# Designing a minibinder for a putative bacterial nickel-responsive regulator

The target, a putative nickel-responsive regulator or one domain of it: MSNLERFTISMDRRLLAQFDQLNAKAGYANRSEAIRDLIRDRLVSEKWRAPSKTAHAAATVTIVYDPHTGDLAERLNHLQHHHGDVVVSTLHVHLRDHSCLETIVLRGAANKVKNLADQLIAVKGVKHGKAVLTVEGEDLP

The starting binder, a 66-residue miniprotein: MRYIDLVVNQSKDEETLRLALEVLKEFLRRFGGESEETADRRVESVLERILRSRGSGFERIRVPLS

The predicted pose of the binder on its target:
């Protein structure tokens, strides 16, 4: 059956008003929906911040860059080889002469996955970078 | 675009490789215009090639687009 629990929060009136305003802009139907998502985000962040040595993660890193910019392509390739233990695959799609889309699949120890994902996005010259990360082996409530 | 260059770490287990190849499948469907069935068959062919190669490094595979 339902496994829901009700609880009450005392909160500063102005803070709560700001929260309600942001939730409406974000499209949340009610506070319970918004609070559930915040709690889930915190649980995901906690697992990501201090992973155990058995914690595993998967990620996709998507970057866009100009393959003709200096040594950018070489630097990206070097990073991936240096951290090759977590690199599973890379898709290289040539969008235009001066635009390459690269999707890199990572899997392994969560701290190593996060570290490489952050480094790839931070390479000077990368035009667009985004990582989607998840922790393996545990379901979130 | 004529093709996708796929670089694959051959040292990974089959489960990990299948996860990564789901990305290739989506590109074949979305950018290549291929049916689900055709994309599945192409992905299985790529996976079979990777598993047969017996290497432990990175292999570059050129995947044509229609």
């Amino acid at each position: 059956m339902s496994n829901l629990e009700r609880f009450t929060i005392s909160m500063d009136r102005r803070l709560l008003a700001q929260f309600d305003q942001l939730n409406a802009k974000a499209g949340y139907a009610n506070r319970s929906e918004a609070i559930r998502d915040l709690i889930r985000d915190r649980l995901v962040s906690e697992k990501w911040r201090a992973p155990s040595k058995t914690a595993h993660a998967a990620a996709t890193v998507t970057i866009v860059y100009d393959p003709h910019t200096g040594d950018l392509a070489e630097r990206l390739n070097h990073l991936q080889h240096h951290h090759g233990d977590v690199v599973v695959s890379t898709l290289h799609v040539h969008l235009r002469d001066h635009s390459c889309l690269e999707t890199i699949v990572l899997r392994g120890a969560a701290n190593k996955v996060k570290n490489l994902a952050d480094q790839l996005i931070a390479v000077k010259g990368v035009k667009h970078g985004k990582a989607v990360l998840t922790v393996e082996g545990e379901d979130l409530p | 675009m004529r093709y996708i260059d796929l670089v694959v770490n051959q040292s990974k287990d089959e489960e990990t490789l299948r996860l990564a190849l789901e990305v290739l499948k989506e590109f074949l469907r979305r950018f290549g215009g291929e049916s689900e069935e055709t994309a599945d068959r192409r992905v299985e062919s790529v996976l079979e090639r990777i598993l047969r190669s017996r290497g432990s490094g990175f292999e570059r595979i050129r995947v044509p687009l229609s």

The site lay on a β-sheet of the target. In the starting model, the binder's first strand paired with the target strand running from V88 to V93. The binder's first helix lay across the sheet, over target L91, V93, L101, V105 and R107. All structures and binding effects here were computed, so experiments might show something different.

## The loop and helix near target R107

Step 1 changed T to W at position 16. Binder T16, in the first helix, had packed against target V88 and R107 and hydrogen-bonded to R107. The replacement was flagged as a predicted affinity loss, and the starting design remained the running best. The variant could not be placed with confidence, so its contacts were unknown. Tryptophan lacks threonine's hydroxyl and may have been too bulky here.

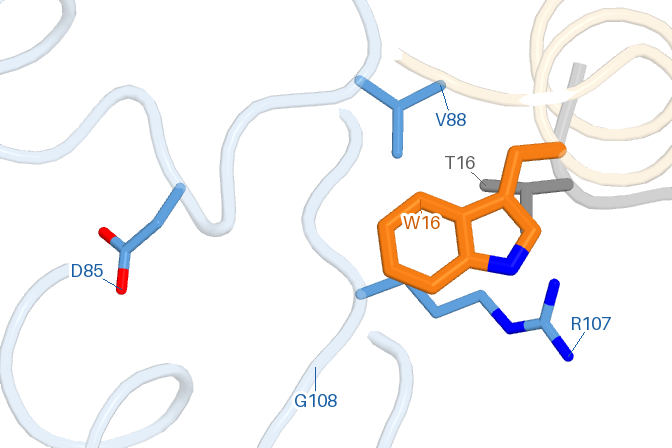
T to W at position 16 near target V88 and R107, with the old side chain gray, the new one orange and target residues blue. In every panel, a dashed line is a polar contact in that particular model; a bond that most other predictions lack is treated as absent in the text.

Step 2 changed D to Y at position 13, where the binder's loop aspartate had only grazed target R107. This seemed to diminish predicted affinity sharply, and it was dropped. Again no reliable pose emerged. The aspartate may have offered a useful negative charge near R107 or helped shape the loop, but so light a contact did not explain the size of the loss.

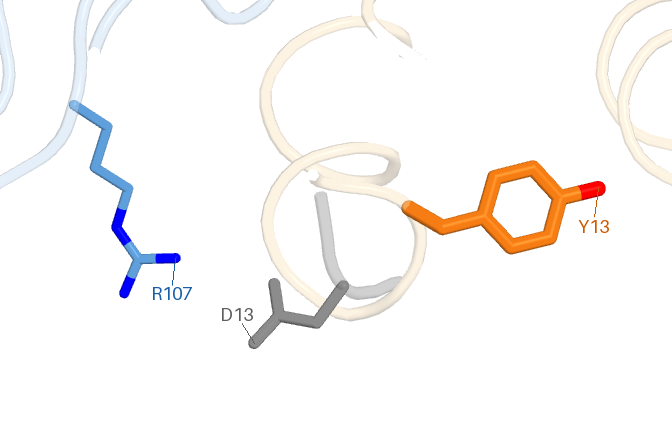
D to Y at position 13, with target R107.

## The nonpolar face of the sheet

Step 3 changed L to M at position 6. Binder L6, in the first strand, had packed against target L91. The predicted effect on binding was favorable, and this design became the running best. M6 touched the same partner, so no new contact accounted for the gain. Its unbranched, flexible chain may have fitted more comfortably against L91.

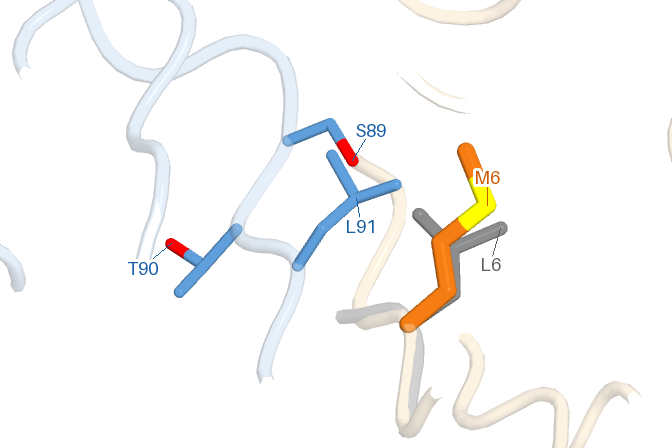
L to M at position 6, with target S89, T90 and L91.

Step 4 changed F to Y at position 31. Binder F31, in the first helix, had rested on target V93 and L95. Modelling flagged a possible loss of affinity, and F31 was kept. Y31 held on to V93 but lost L95, perhaps because its added hydroxyl suited this nonpolar patch poorly and shifted the ring.

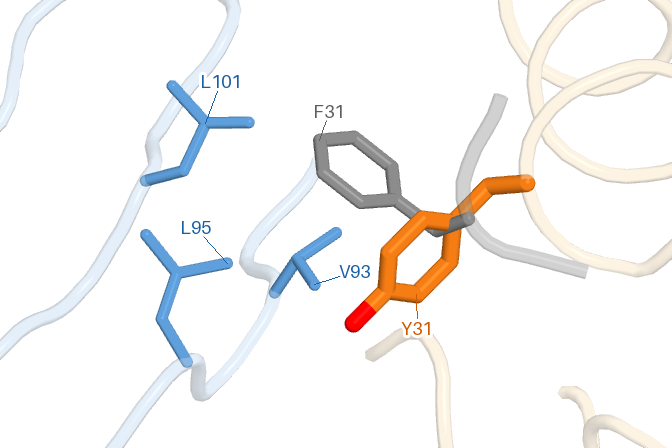
F to Y at position 31, with target V93, L95 and L101.

Step 5 changed V to S at position 23. From the same helix, binder V23 had packed against target L91, T103 and V105. Serine seemed to weaken predicted binding and was not carried forward. It only brushed those three residues, suggesting that a smaller, polar side chain left this mostly nonpolar spot underfilled.

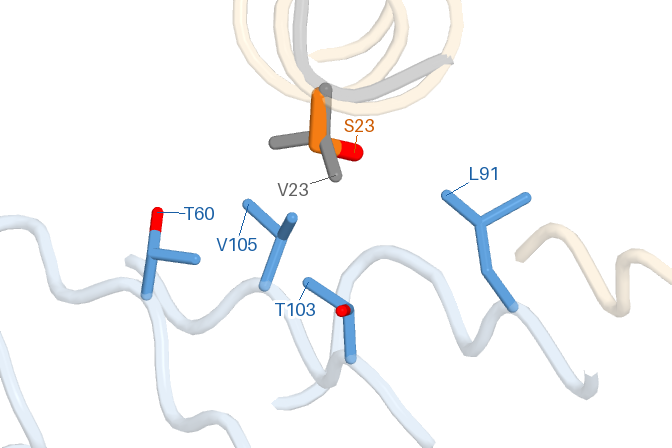
V to S at position 23, with target L91, T103 and V105.

## The strand pairing and the neighboring helix

Step 6 changed V to A at position 7. Binder V7 had formed a backbone-to-backbone hydrogen bond with target T90. The computed effect on binding was essentially null, so the running best stood. A7 made the same bond, which probably needed little help from the side chain.

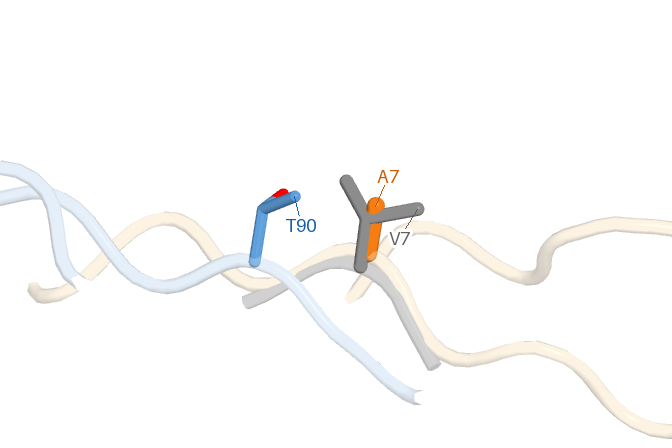
V to A at position 7, with target T90.

Step 7 changed R to L at position 2, a loop position where binder R2 had made no lasting contact with the target. The prediction flagged a possible affinity loss, and R2 stayed. L2 just reached target H94, which did not explain the result. An exposed position may simply have suited a charged residue better than a greasy one.

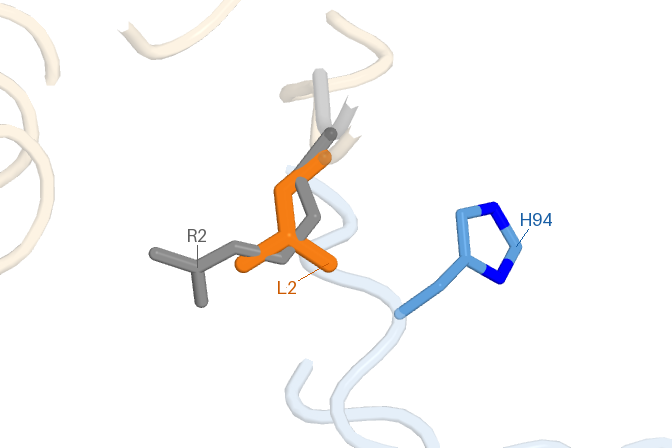
R to L at position 2, with target H94.

Step 8 changed F to E at position 27. Binder F27, in the first helix, had packed against target L91, V93, L101 and T103. Glutamate seemed to enhance predicted affinity, and the design carrying M6 and E27 became the running best. E27 gave up V93 and L101, still packed against L91 and formed a hydrogen bond with T103. Its methylene groups probably supplied enough nonpolar contact, while its carboxylate satisfied a threonine hydroxyl in a way phenylalanine could not.

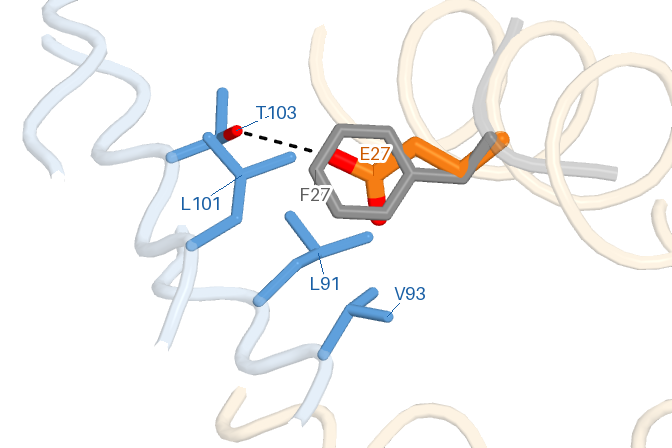
F to E at position 27, with target L91, V93, L101 and T103.

Step 9 changed V to I at position 7. In the running best, binder V7 had hydrogen-bonded through its backbone to target S89 and T90. The predicted effect was neutral, and V7 was retained. I7 preserved both bonds. With alanine also tolerated, side-chain size appeared to matter little here.

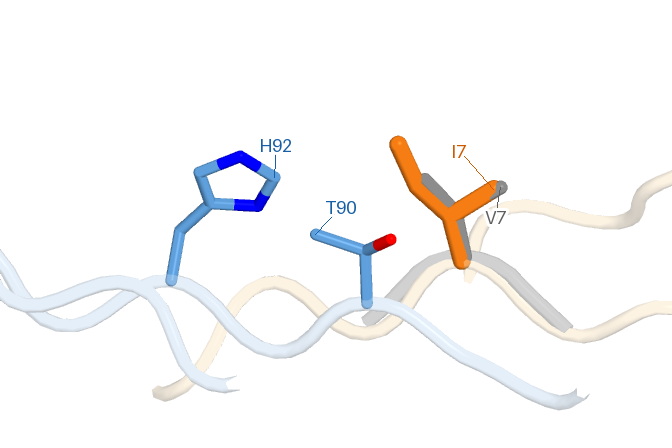
V to I at position 7, with target T90 and H92.

Step 10 changed E to S at position 15, where the binder's helix glutamate had lightly touched target R107. The replacement registered as making little difference to predicted affinity and was not adopted. S15 was just as marginal a contact, so the glutamate's charge had probably contributed little.

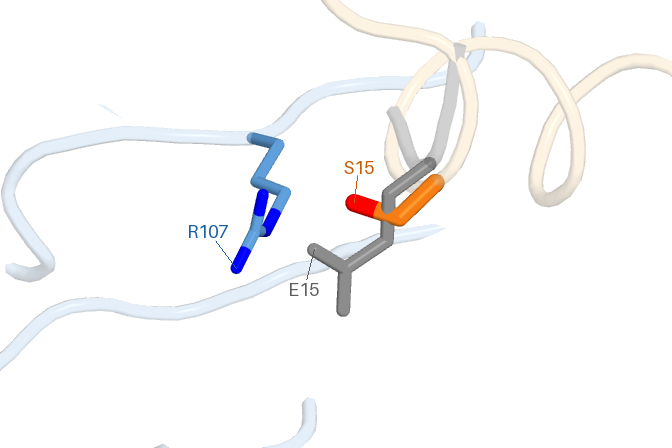
E to S at position 15, with target R107.

Step 11 changed D to L at position 5. Binder D5, in the first strand, had been hydrogen-bonded through its backbone to target H92. Leucine seemed to leave predicted affinity intact, and the running best was unchanged. L5 kept those bonds, and binder V8 gained packing against target S89. As at position 7, the backbone appeared to do the work.

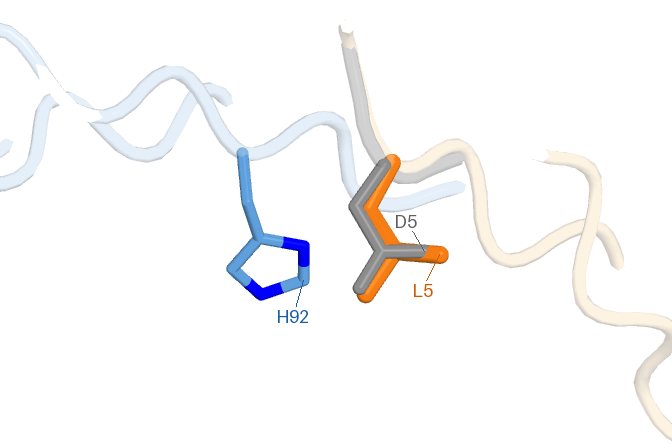
D to L at position 5, with target H92.

Step 12 changed M to L at position 1. In the running best, binder M1 had no persistent contact with the target. The effect on modelled binding was negligible, and M1 stayed. L1 found no steady partner either, as might be expected of a loose chain end.

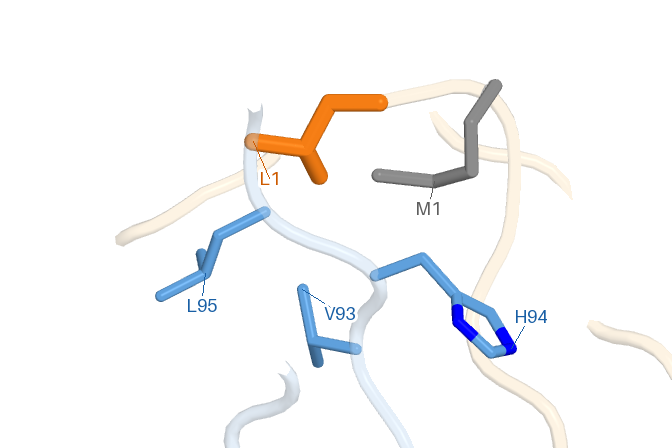
M to L at position 1, with target V93, H94 and L95 and the old binder superimposed on the new pose.

## The surface from target S89 to L95

Step 13 changed M to L at position 6, restoring the starting residue in a binder that now carried E27. Binder M6 had packed against target L91. This was flagged as a large predicted affinity loss, so M6 was kept. L6 still touched L91, but binder V7 lost its hydrogen bond to target S89. Meanwhile, binder V8 gained packing on S89, and binder K12 and A20 on target V88. The branched side chain may have nudged the binder into a less favorable seating despite the extra contacts.

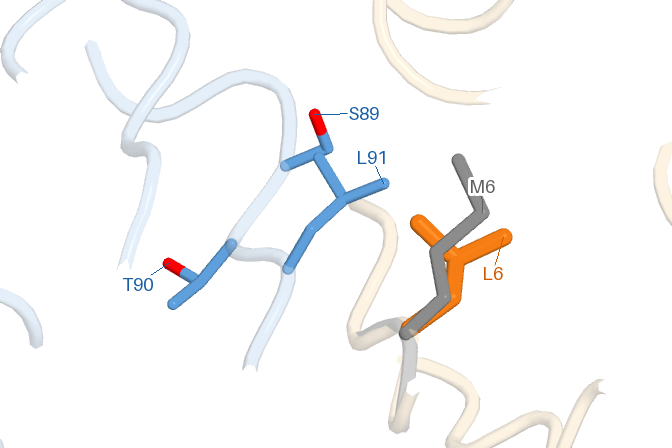
M to L at position 6, with target S89, T90 and L91.

Step 14 changed A to S at position 20. Binder A20, in the first helix, had packed against target V105. Serine appeared to leave computed affinity about where it was, and it was not taken up. S20 traded that packing for a hydrogen bond to target S89, while binder V7 lost its bond to S89 and binder N9 its bond to the backbone of target G84. The gain and losses may have roughly cancelled.

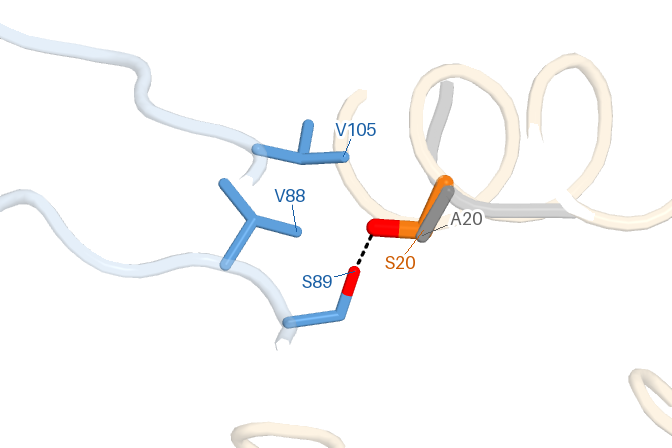
A to S at position 20, with target V88, S89 and V105.

Step 15 changed I to A at position 4. Binder I4, in the first strand, had packed against target L91 and V93. The predicted effect on binding was strongly unfavorable, and I4 remained. A4 reached only L91. Binder V8 picked up target S89, but binder V23 lost its packing on L91, and the V7 and N9 bonds to target S89 and G84 disappeared. Isoleucine's bulk had probably helped seat both strand and helix.

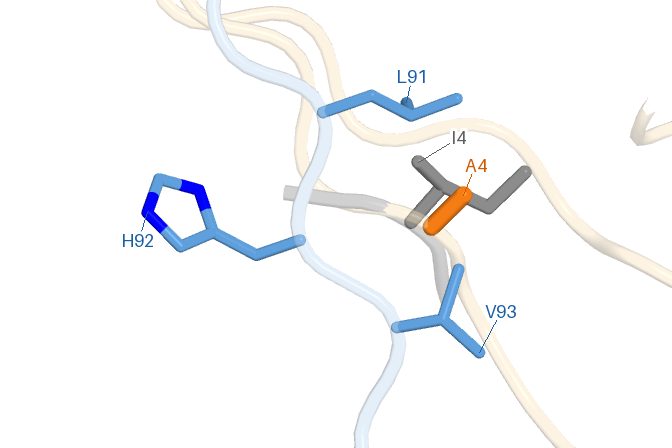
I to A at position 4, with target L91, H92 and V93.

Step 16 changed F to L at position 31. By then, binder F31 had been packing against target V93, L95 and L101. The prediction flagged a large drop in affinity, and the replacement was discarded. L31 touched only V93. The hydrogen bonds from binder E27 to target T103 and from binder V7 to target S89 were lost, as was the packing of binder L19 on target R107. Since tyrosine had also fared worse, the patch seemed to need both the reach of a ring and a wholly nonpolar side chain.

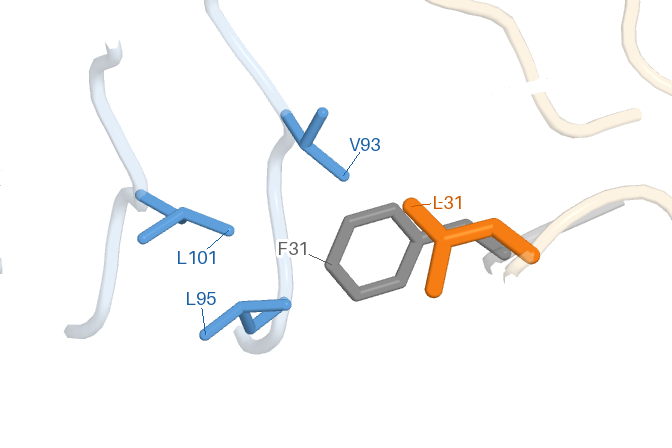
F to L at position 31, with target V93, L95 and L101.

Step 17 changed M to V at position 6, again replacing the binder methionine that lay against target L91. Valine seemed to diminish predicted affinity greatly, and the running best held. V6 still packed on L91, and binder K12 and A20 gained contact with target V88. However, binder V7 lost its bond to target S89 and binder L19 lost target R107. The resemblance to leucine's result suggested that branched side chains fitted this space less well than methionine.

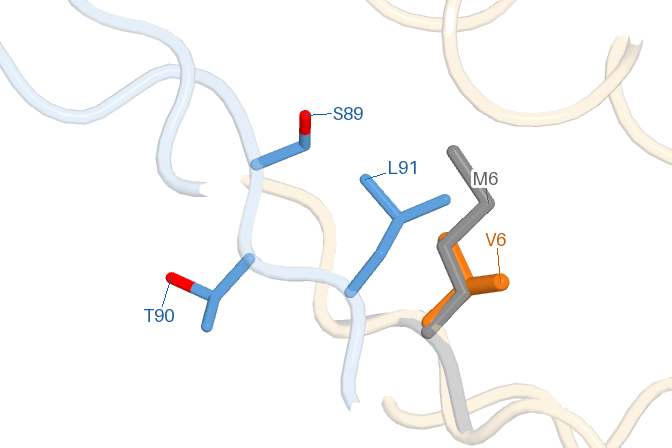
M to V at position 6, with target S89, T90 and L91.

## The loop beside target D85

Step 18 changed K to R at position 12. Binder K12 had hydrogen-bonded to the backbone of target D85. The predicted effect on binding was close to null, and K12 was retained. R12 kept that bond and added one to the backbone of target R107, while binder V8 gained packing on target S89. Binder N9, however, lost its bonds to the backbone of target G84 and V87, which may have offset the gains.

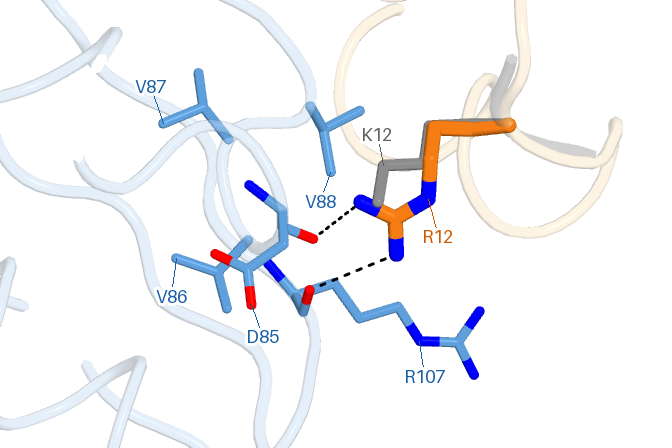
K to R at position 12, with target D85, V87, V88 and R107.

## The interface as a whole

The best design overall came from step 8 and carried two replacements, L to M at position 6 and F to E at position 27. It was predicted to bind far better than the starting design, and its interface was modelled with confidence.

Its sequence: MRYIDMVVNQSKDEETLRLALEVLKEELRRFGGESEETADRRVESVLERILRSRGSGFERIRVPLS

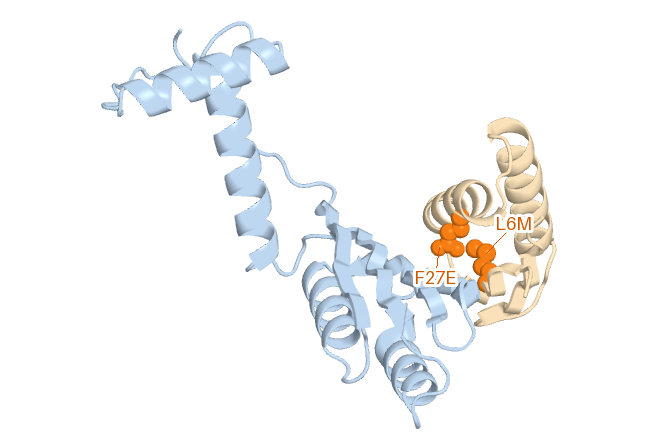
The final complex, with the target pale blue, the binder pale orange and the side chains that differ from the start shown as orange spheres.

The predictions favored a binder strand paired with target V88, T90 and H92 through the backbone of positions 9, 7 and 5. The side chains tried at positions 5 and 7 made little difference. Nonpolar fit mattered more: a bulky isoleucine at position 4 over target L91 and V93, a flexible methionine at 6 against L91, a valine at 23 over L91, T103 and V105, and a phenylalanine at 31 across V93, L95 and L101. At position 27, they preferred a glutamate that could both pack on L91 and hydrogen-bond to T103.

Near target R107, the models favored keeping binder D13 and T16 over introducing large aromatics. They also argued against shrinking positions 4 or 23, using branched leucine or valine at 6, putting tyrosine or leucine at 31, and replacing the arginine at 2 with leucine. New hydrogen bonds at positions 12 and 20 displaced others and brought no predicted benefit.